Side-chain replacements in a minibinder against a Flavobacterium YcxB-like protein

The surface this binder covers on the YcxB-like protein from Flavobacterium has two parts: a helical face rich in aromatic and aliphatic side chains, and a more polar patch of strands and loops. The binder has 82 residues and lays two helices across both. All structures and binding effects here are computed, and none comes from an experiment.

Target sequence: MTSKTKKYIIENLKWPITNLDYLGKYFIMFFPFIMIYAGLGKSTDNNVELNLIGAGIISFIYIIYRIESERKFRELLFKKDLSTLEIGKLLEKNGWILTNWSDGVIQLRTNSSYSYESQTVTIIRITKEKILVNTQPNGRPPFTFFKDKLNYNQVKSVLNN

Starting binder: SREEIKKAFLKLIKITKKAEKLYHKKEMEELRKIIKFYEGKSSSEHNKKAVENLKREIEFLKRDFKDYMKMLDFYKEIVEAN

Predicted complex (target, then binder):
Amino acid sequence: MTSKTKKYIIENLKWPITNLDYLGKYFIMFFPFIMIYAGLGKSTDNNVELNLIGAGIISFIYIIYRIESERKFRELLFKKDLSTLEIGKLLEKNGWILTNWSDGVIQLRTNSSYSYESQTVTIIRITKEKILVNTQPNGRPPFTFFKDKLNYNQVKSVLNN
Amino acid sequence: SREEIKKAFLKLIKITKKAEKLYHKKEMEELRKIIKFYEGKSSSEHNKKAVENLKREIEFLKRDFKDYMKMLDFYKEIVEAN
Repeated sequence: MTSKTKKYIIENLKWPITNLDYLGKYFIMFFPFIMIYAGLGKSTDNNVELNLIGAGIISFIYIIYRIESERKFRELLFKKDLSTLEIGKLLEKNGWILTNWSDGVIQLRTNSSYSYESQTVTIIRITKEKILVNTQPNGRPPFTFFKDKLNYNQVKSVLNN
Repeated sequence: SREEIKKAFLKLIKITKKAEKLYHKKEMEELRKIIKFYEGKSSSEHNKKAVENLKREIEFLKRDFKDYMKMLDFYKEIVEAN
């Protein structure tokens, strides 16, 4: 993680838009428009056309909402006297894999199952008693289907236990 | 026009497929480097589990990539049919 990106996250509590890991994640935002395009092309059934256009609009709103929600970093307060790397090592005992560490920043991969992808948890140290936590999906899903909340609670449990 | 929109969607799908192939290759290379890092460490139970978990991750990502390419082909068919 660059110093510029870290500063942006600390100031805005979210990932910068320019931090794109892959174009395919953002292509999913165009799927609703393909549905609308297909609906407008149907000439034989007004109900099918309206259903496709409606599904496209609802899908677009939901996808945008979820992507924006998961860009956010959540603050977490804790009282233990731990270095940022020690936080990472405690989370490794929880079964996560430390993949990156730098000054005040660690990244871990969560456990995957055969049927579900891992996520990347990013932790940024703000103060002795405060960190920022974010979960991003690995692979192609545009969002984590609520694993962001589960992972946050797990970090909270580890640090405040 | 409708034909211009159709061409734009087909071009977007084509560009997305190309970009995803490059990112998939890069992601696999990164995971293999992390596996080599943990394999070079002591044969502790922790390091063995980390390698095993990362190998499962690679297999998951292979399936995820295959399914995503199928999904893009499905979108292409929708656009071509309309």

Each variant is made from the running best and compared with it. Target residues are always labelled as such, and all others belong to the binder.

For Y23Q, M28L and Y75M together, the predicted outcome is essentially unchanged affinity. Q23 still rests against target D21, position 28 makes no lasting contact either way, and M75 covers target F27, F31 and I34 as the tyrosine did. That suggests a flexible hydrophobic side chain can stand in for the ring. Some contacts elsewhere disappear, including the salt bridge from E27 to target R109. The starting design remains the running best.

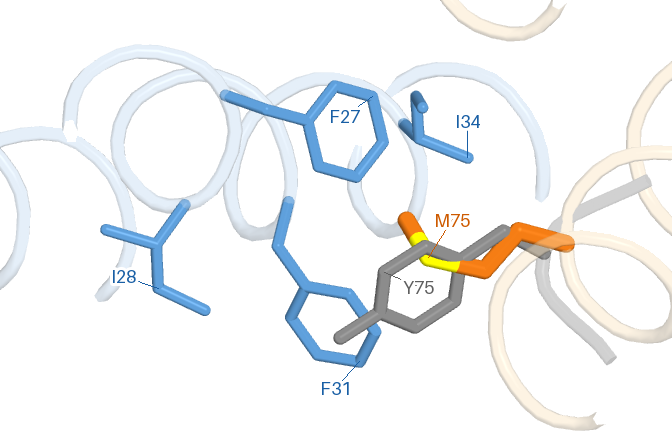
Y75M beside target F27, I28, F31 and I34, with the old side chain in gray, the new one in orange and target residues in blue. Throughout, dashed lines are the polar contacts of just the one model drawn; some don't hold up in repeat predictions, and the text doesn't count them.

According to the structural model, F9L with E30Y leaves binding about where it was. F9 touches target F33, I34 and Y37, whereas the smaller leucine reaches only the last of these. Y30 adds hydrogen bonds to the backbone and side chain of target T99, where glutamate had no stable partner. Gain and loss may cancel, and neither replacement is kept.

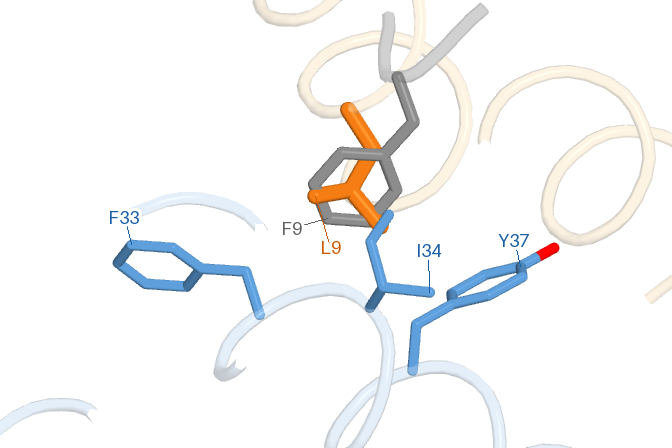
F9L with target F33, I34 and Y37.

When E20Q and E27L are introduced, predicted binding improves. E20 only grazes target G24 and K25, but Q20 hydrogen bonds to the backbone of target G24 and lies against target F27. An amide can donate a hydrogen bond to a backbone carbonyl, which a carboxylate cannot, so this is a plausible source of the gain. L27 gives up the salt bridge to target R109 and merely brushes target N138, while R56 picks up a hydrogen bond to target S112. The two effects cannot be separated, and both replacements go into the running best.

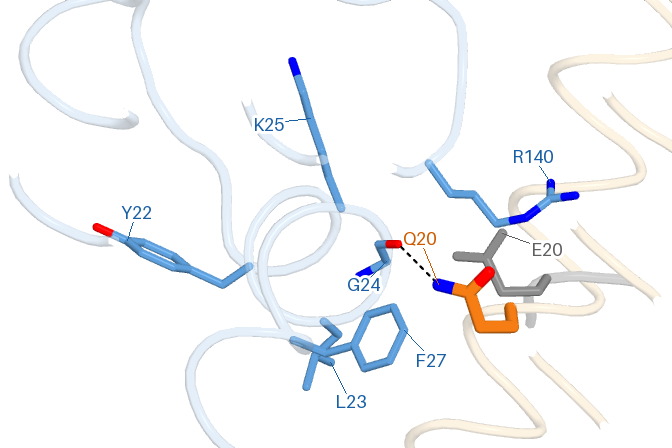
E20Q among target Y22, L23, G24, K25, F27 and R140.

Variant N53S behaves as a weaker binder in the prediction. Both asparagine and serine make only glancing contact with target I97, but the hydrogen bond from nearby R56 to target S112 is lost. The longer asparagine may help organize this stretch of helix against the target loop. N53 stays.

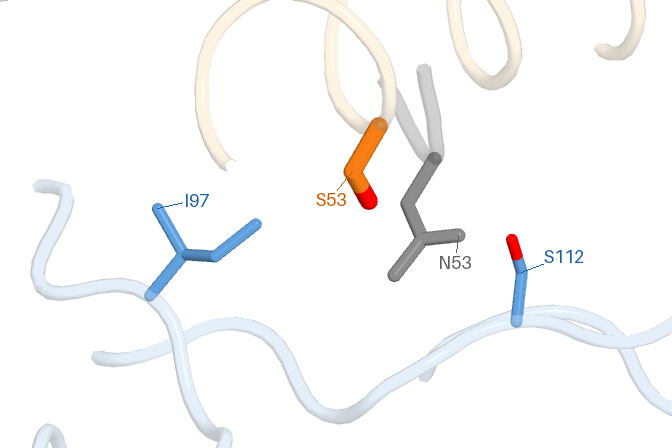
N53S with target I97 and S112.

Next comes L12A, which is predicted to bind about as tightly as the running best. L12 leans on target F30, and alanine has no lasting contact with the target. That hydrophobic contact appears dispensable in this background, but removing it brings no advantage, so the leucine is retained.

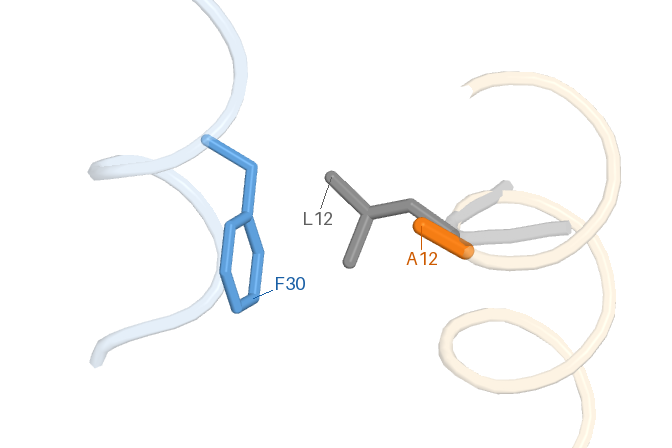
L12A beside target F30.

For F9I, Q20S and N82Y, the computed result is a loss of affinity. I9 keeps target Y37 but lets go of target F33 and I34. S20, presumably too short, loses the hydrogen bond to target G24 and the contact with target F27. Y82 still touches target Y37, but the hydrogen bonds to that residue from R2 and from the backbone at 82 are gone. Any of these losses could matter, and the variant is dropped.

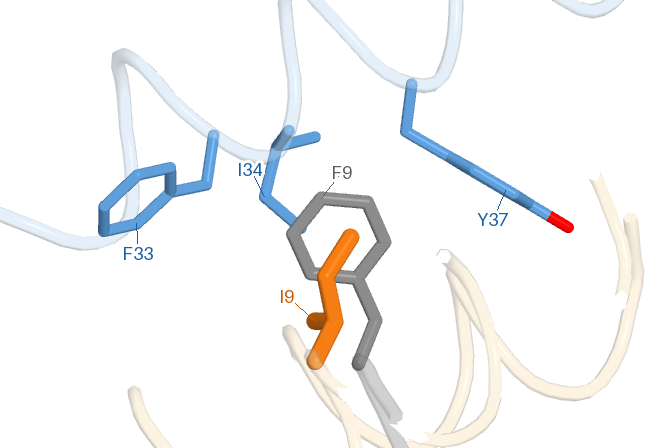
F9I with target F33, I34 and Y37.

In the model, R2A, L12I and L54F together decrease binding. A2 loses the arginine's hydrogen bond to the backbone of target Y37, while I12 preserves the contact with target F30. F54 reaches target R109 as well as target I97, yet F37 leaves target W101 and Y38 loses its hydrogen bond to target E92. The larger ring may disturb its neighbours' fit on the strands, though it is not tested alone. None of the three is kept.

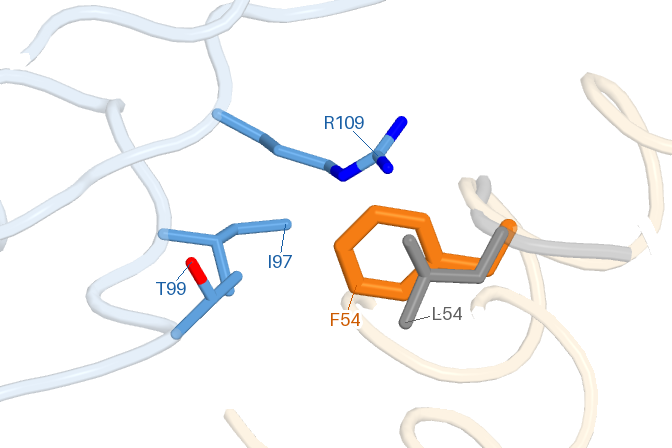
L54F with target I97, T99 and R109.

When I5L and N82M enter the running best, predicted binding declines sharply. I5 and N82, at opposite ends of the chain, both touch target Y37, and the backbone of N82 hydrogen bonds to it. The variant cannot be placed reliably on the target, so there are no new contacts to explain the drop. Both original residues stay.

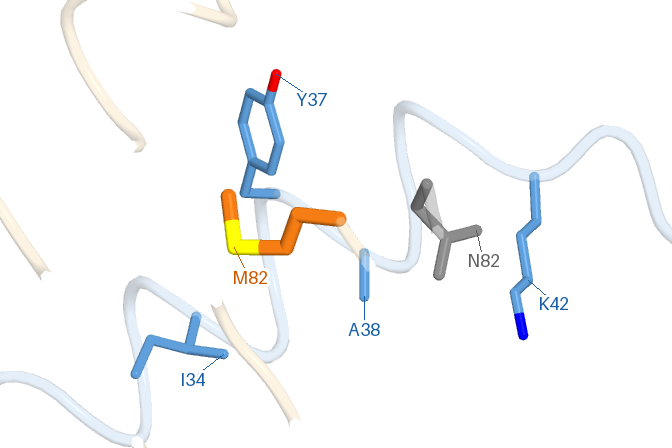
N82M with target I34, Y37, A38 and K42.

The variant carrying T16S, Y68S and Y75F is modelled as a greatly improved binder. Where T16 lay against target F27, S16 hydrogen bonds to the backbone of target L23 and touches target F30. S68 stays in contact with target F27 and forms a hydrogen bond to target R140, which the tyrosine only leaned on. F75 keeps target F31 and I34 and adds target F27, in a hydrophobic patch that should suit a ring without a hydroxyl. I15 also meets target L23, and M71 meets target I28. All three side chains are smaller, which may let the helices settle closer, but the credit belongs to the set. This becomes the running best.

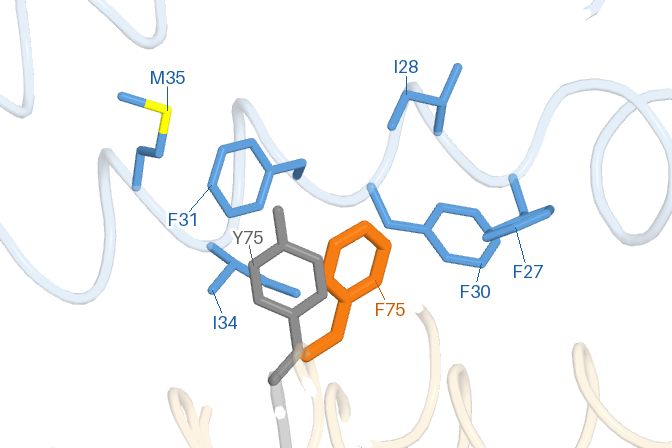
Y75F among target F27, I28, F30, F31, I34 and M35.

The next pair is R2F and H46Y, and the resulting binder is predicted to be far looser than the running best. F2 touches target Y37 and L40 but cannot make the arginine's hydrogen bond to the backbone of target Y37. Y46 contacts and hydrogen bonds to target E92 just as histidine does. These modest changes do not readily explain so large a loss. The pair is discarded.

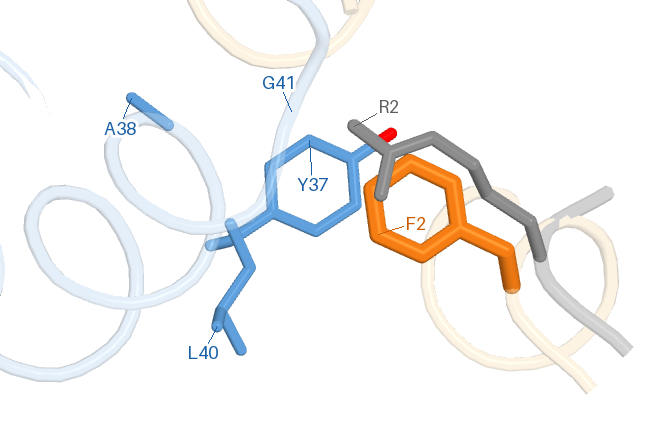
R2F with target Y37, A38, L40 and G41.

For L12A, now made in the updated running best, the prediction is a loss of affinity. Alanine touches target F30 as leucine does, but I15 and A19 both lose contact with target L23. Leucine may now support the way this part of the first helix sits, so it stays. The same replacement was neutral earlier, which shows that a position's tolerance can depend on the rest of the design.

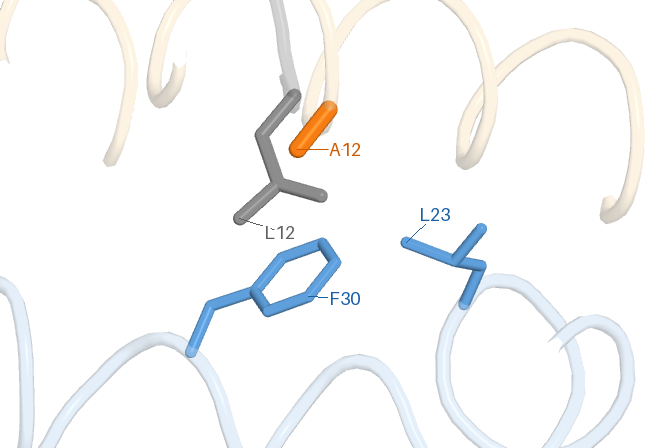
L12A with target L23 and F30.

The calculation indicates that L54K decreases binding. Leucine sits against target I97, whereas lysine finds no stable partner. Binder I34, F37 and Y38 also lose their packing against target T99, W101 and I97, respectively. A charged side chain probably fits poorly in this hydrophobic cluster and loosens its hold on the strands. L54 is retained.

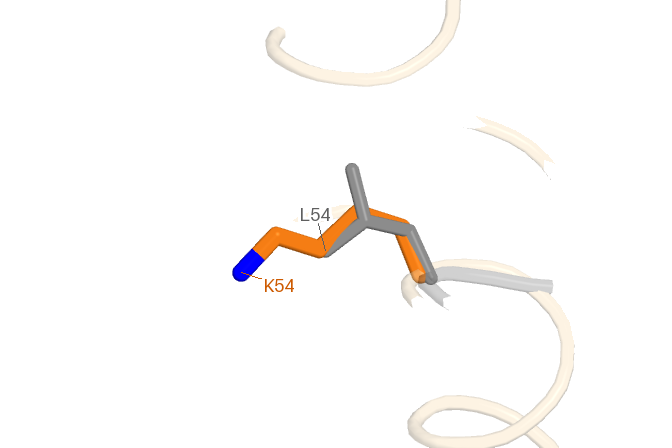
L54K, with the old binder laid onto the new pose and no target residue near enough to draw.

When E57D is introduced, predicted binding improves. Aspartate keeps the salt bridge to target R109 and the hydrogen bond to the side chain of target S118, while giving up the one to its backbone. N53 now settles against target I97 and hydrogen bonds to the backbone of target S112, although D64 loses its bond to the backbone of target R140. Carrying the same charge on a side chain one methylene shorter may draw the helix toward the loop around target S112. D57 joins the running best.

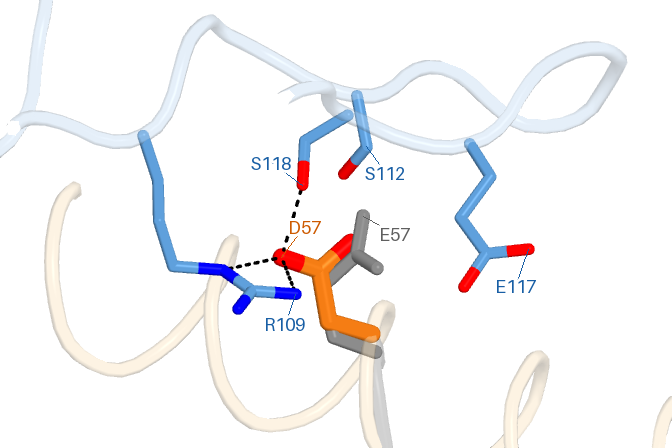
E57D with target R109, S112, E117 and S118.

Variant R56Y behaves in the model as an equivalent of the running best. Tyrosine loses the hydrogen bond to target S112, stays against target S112 and S113, and reaches target Y114. F60 also gains contact with target Y114 and S115. The broader packing may simply offset the lost hydrogen bond, and R56 stays.

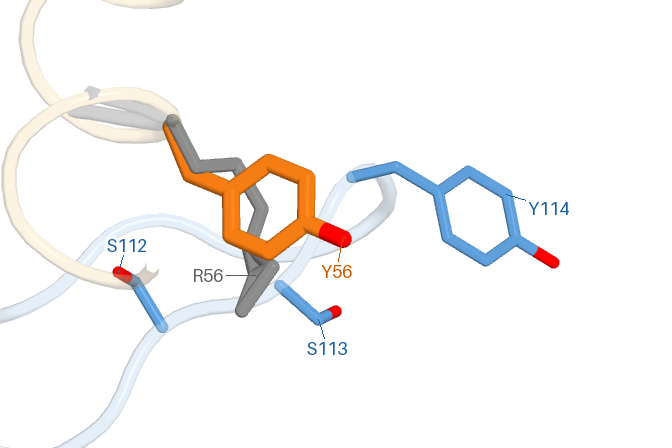
R56Y with target S112, S113 and Y114.

With N53S, D57L and S68W under evaluation, the binder is expected to be far looser than the running best. No trustworthy placement emerges, so only the old contacts offer clues: N53 hydrogen bonds to target S112, D57 engages target R109 and S118, and S68 hydrogen bonds to target R140. Leucine cannot form a salt bridge, tryptophan is much bulkier than serine, and N53S was already unfavorable alone. All three could contribute, and none is carried forward.

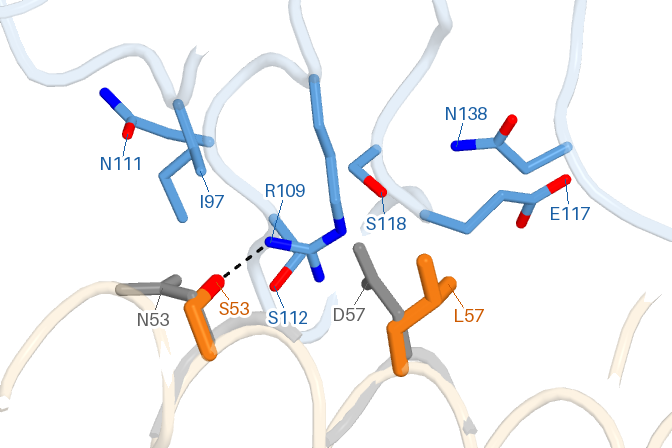
N53S and D57L with target I97, R109, N111, S112, E117, S118 and N138.

For R2I, I78Y and V79M, the predicted outcome is little change in affinity. I2 loses the hydrogen bond to target Y37 and hardly reaches it. Y78 keeps target I34 but loses target F31, and M79 moves from target I34 to target Y37. I5, K6 and F9 all leave target Y37, while I13 and L72 gain target F30. The contacts seem to be redistributed without net benefit, and the running best stands.

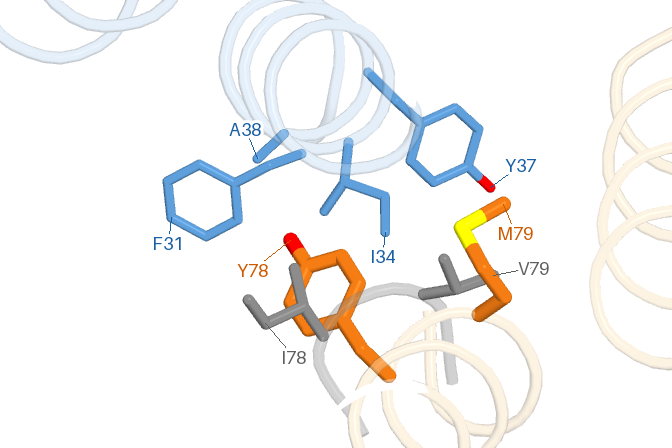
I78Y and V79M with target F31, I34, Y37 and A38.

The best design overall carries T16S, E20Q, E27L, E57D, Y68S and Y75F. It is predicted to bind far better than the start, and its interface is modelled with confidence.

Final binder: SREEIKKAFLKLIKISKKAQKLYHKKLMEELRKIIKFYEGKSSSEHNKKAVENLKRDIEFLKRDFKDSMKMLDFFKEIVEAN

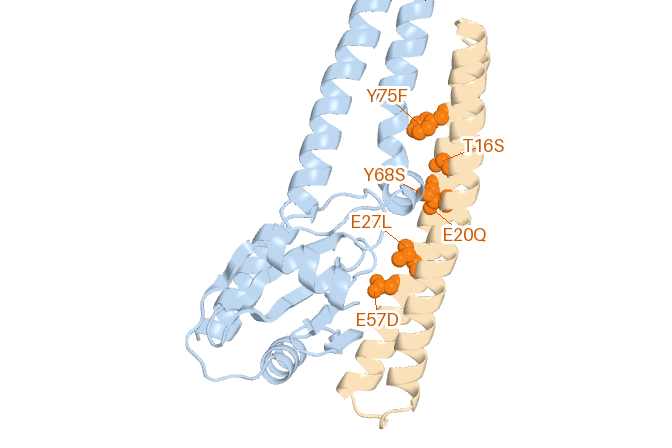
The whole final complex, with the target in pale blue, the binder in pale orange and side chains that differ from the start as orange spheres.

On the target's helical face, the predictions favor hydrophobic coverage combined with compact, neutral hydrogen bonding groups. M71, F75 and I78 cover the patch formed by target F27, I28, F31 and I34, and leucine is preferred to alanine at 12 in the later background. S16 and Q20 bond to the target backbone, and S68 bonds to target R140. S16, Q20, S68 and F75 all arrived with other replacements, so their individual worth is inferred.

On the strands and loops, single replacements give firmer guidance. The predictions favor hydrophobic leucine over lysine at 54, asparagine over serine at 53, and the shorter acid, aspartate, at 57 facing target R109. Position 56 accepts either arginine or tyrosine.

The predictions argue against a charge at 54 and, less directly, against combining loss of the acid at 57 with bulk at 68. They also suggest caution where positions 2, 5, 9 and 82 gather around target Y37: variants with replacements there are at best neutral in predicted binding, and sometimes far worse.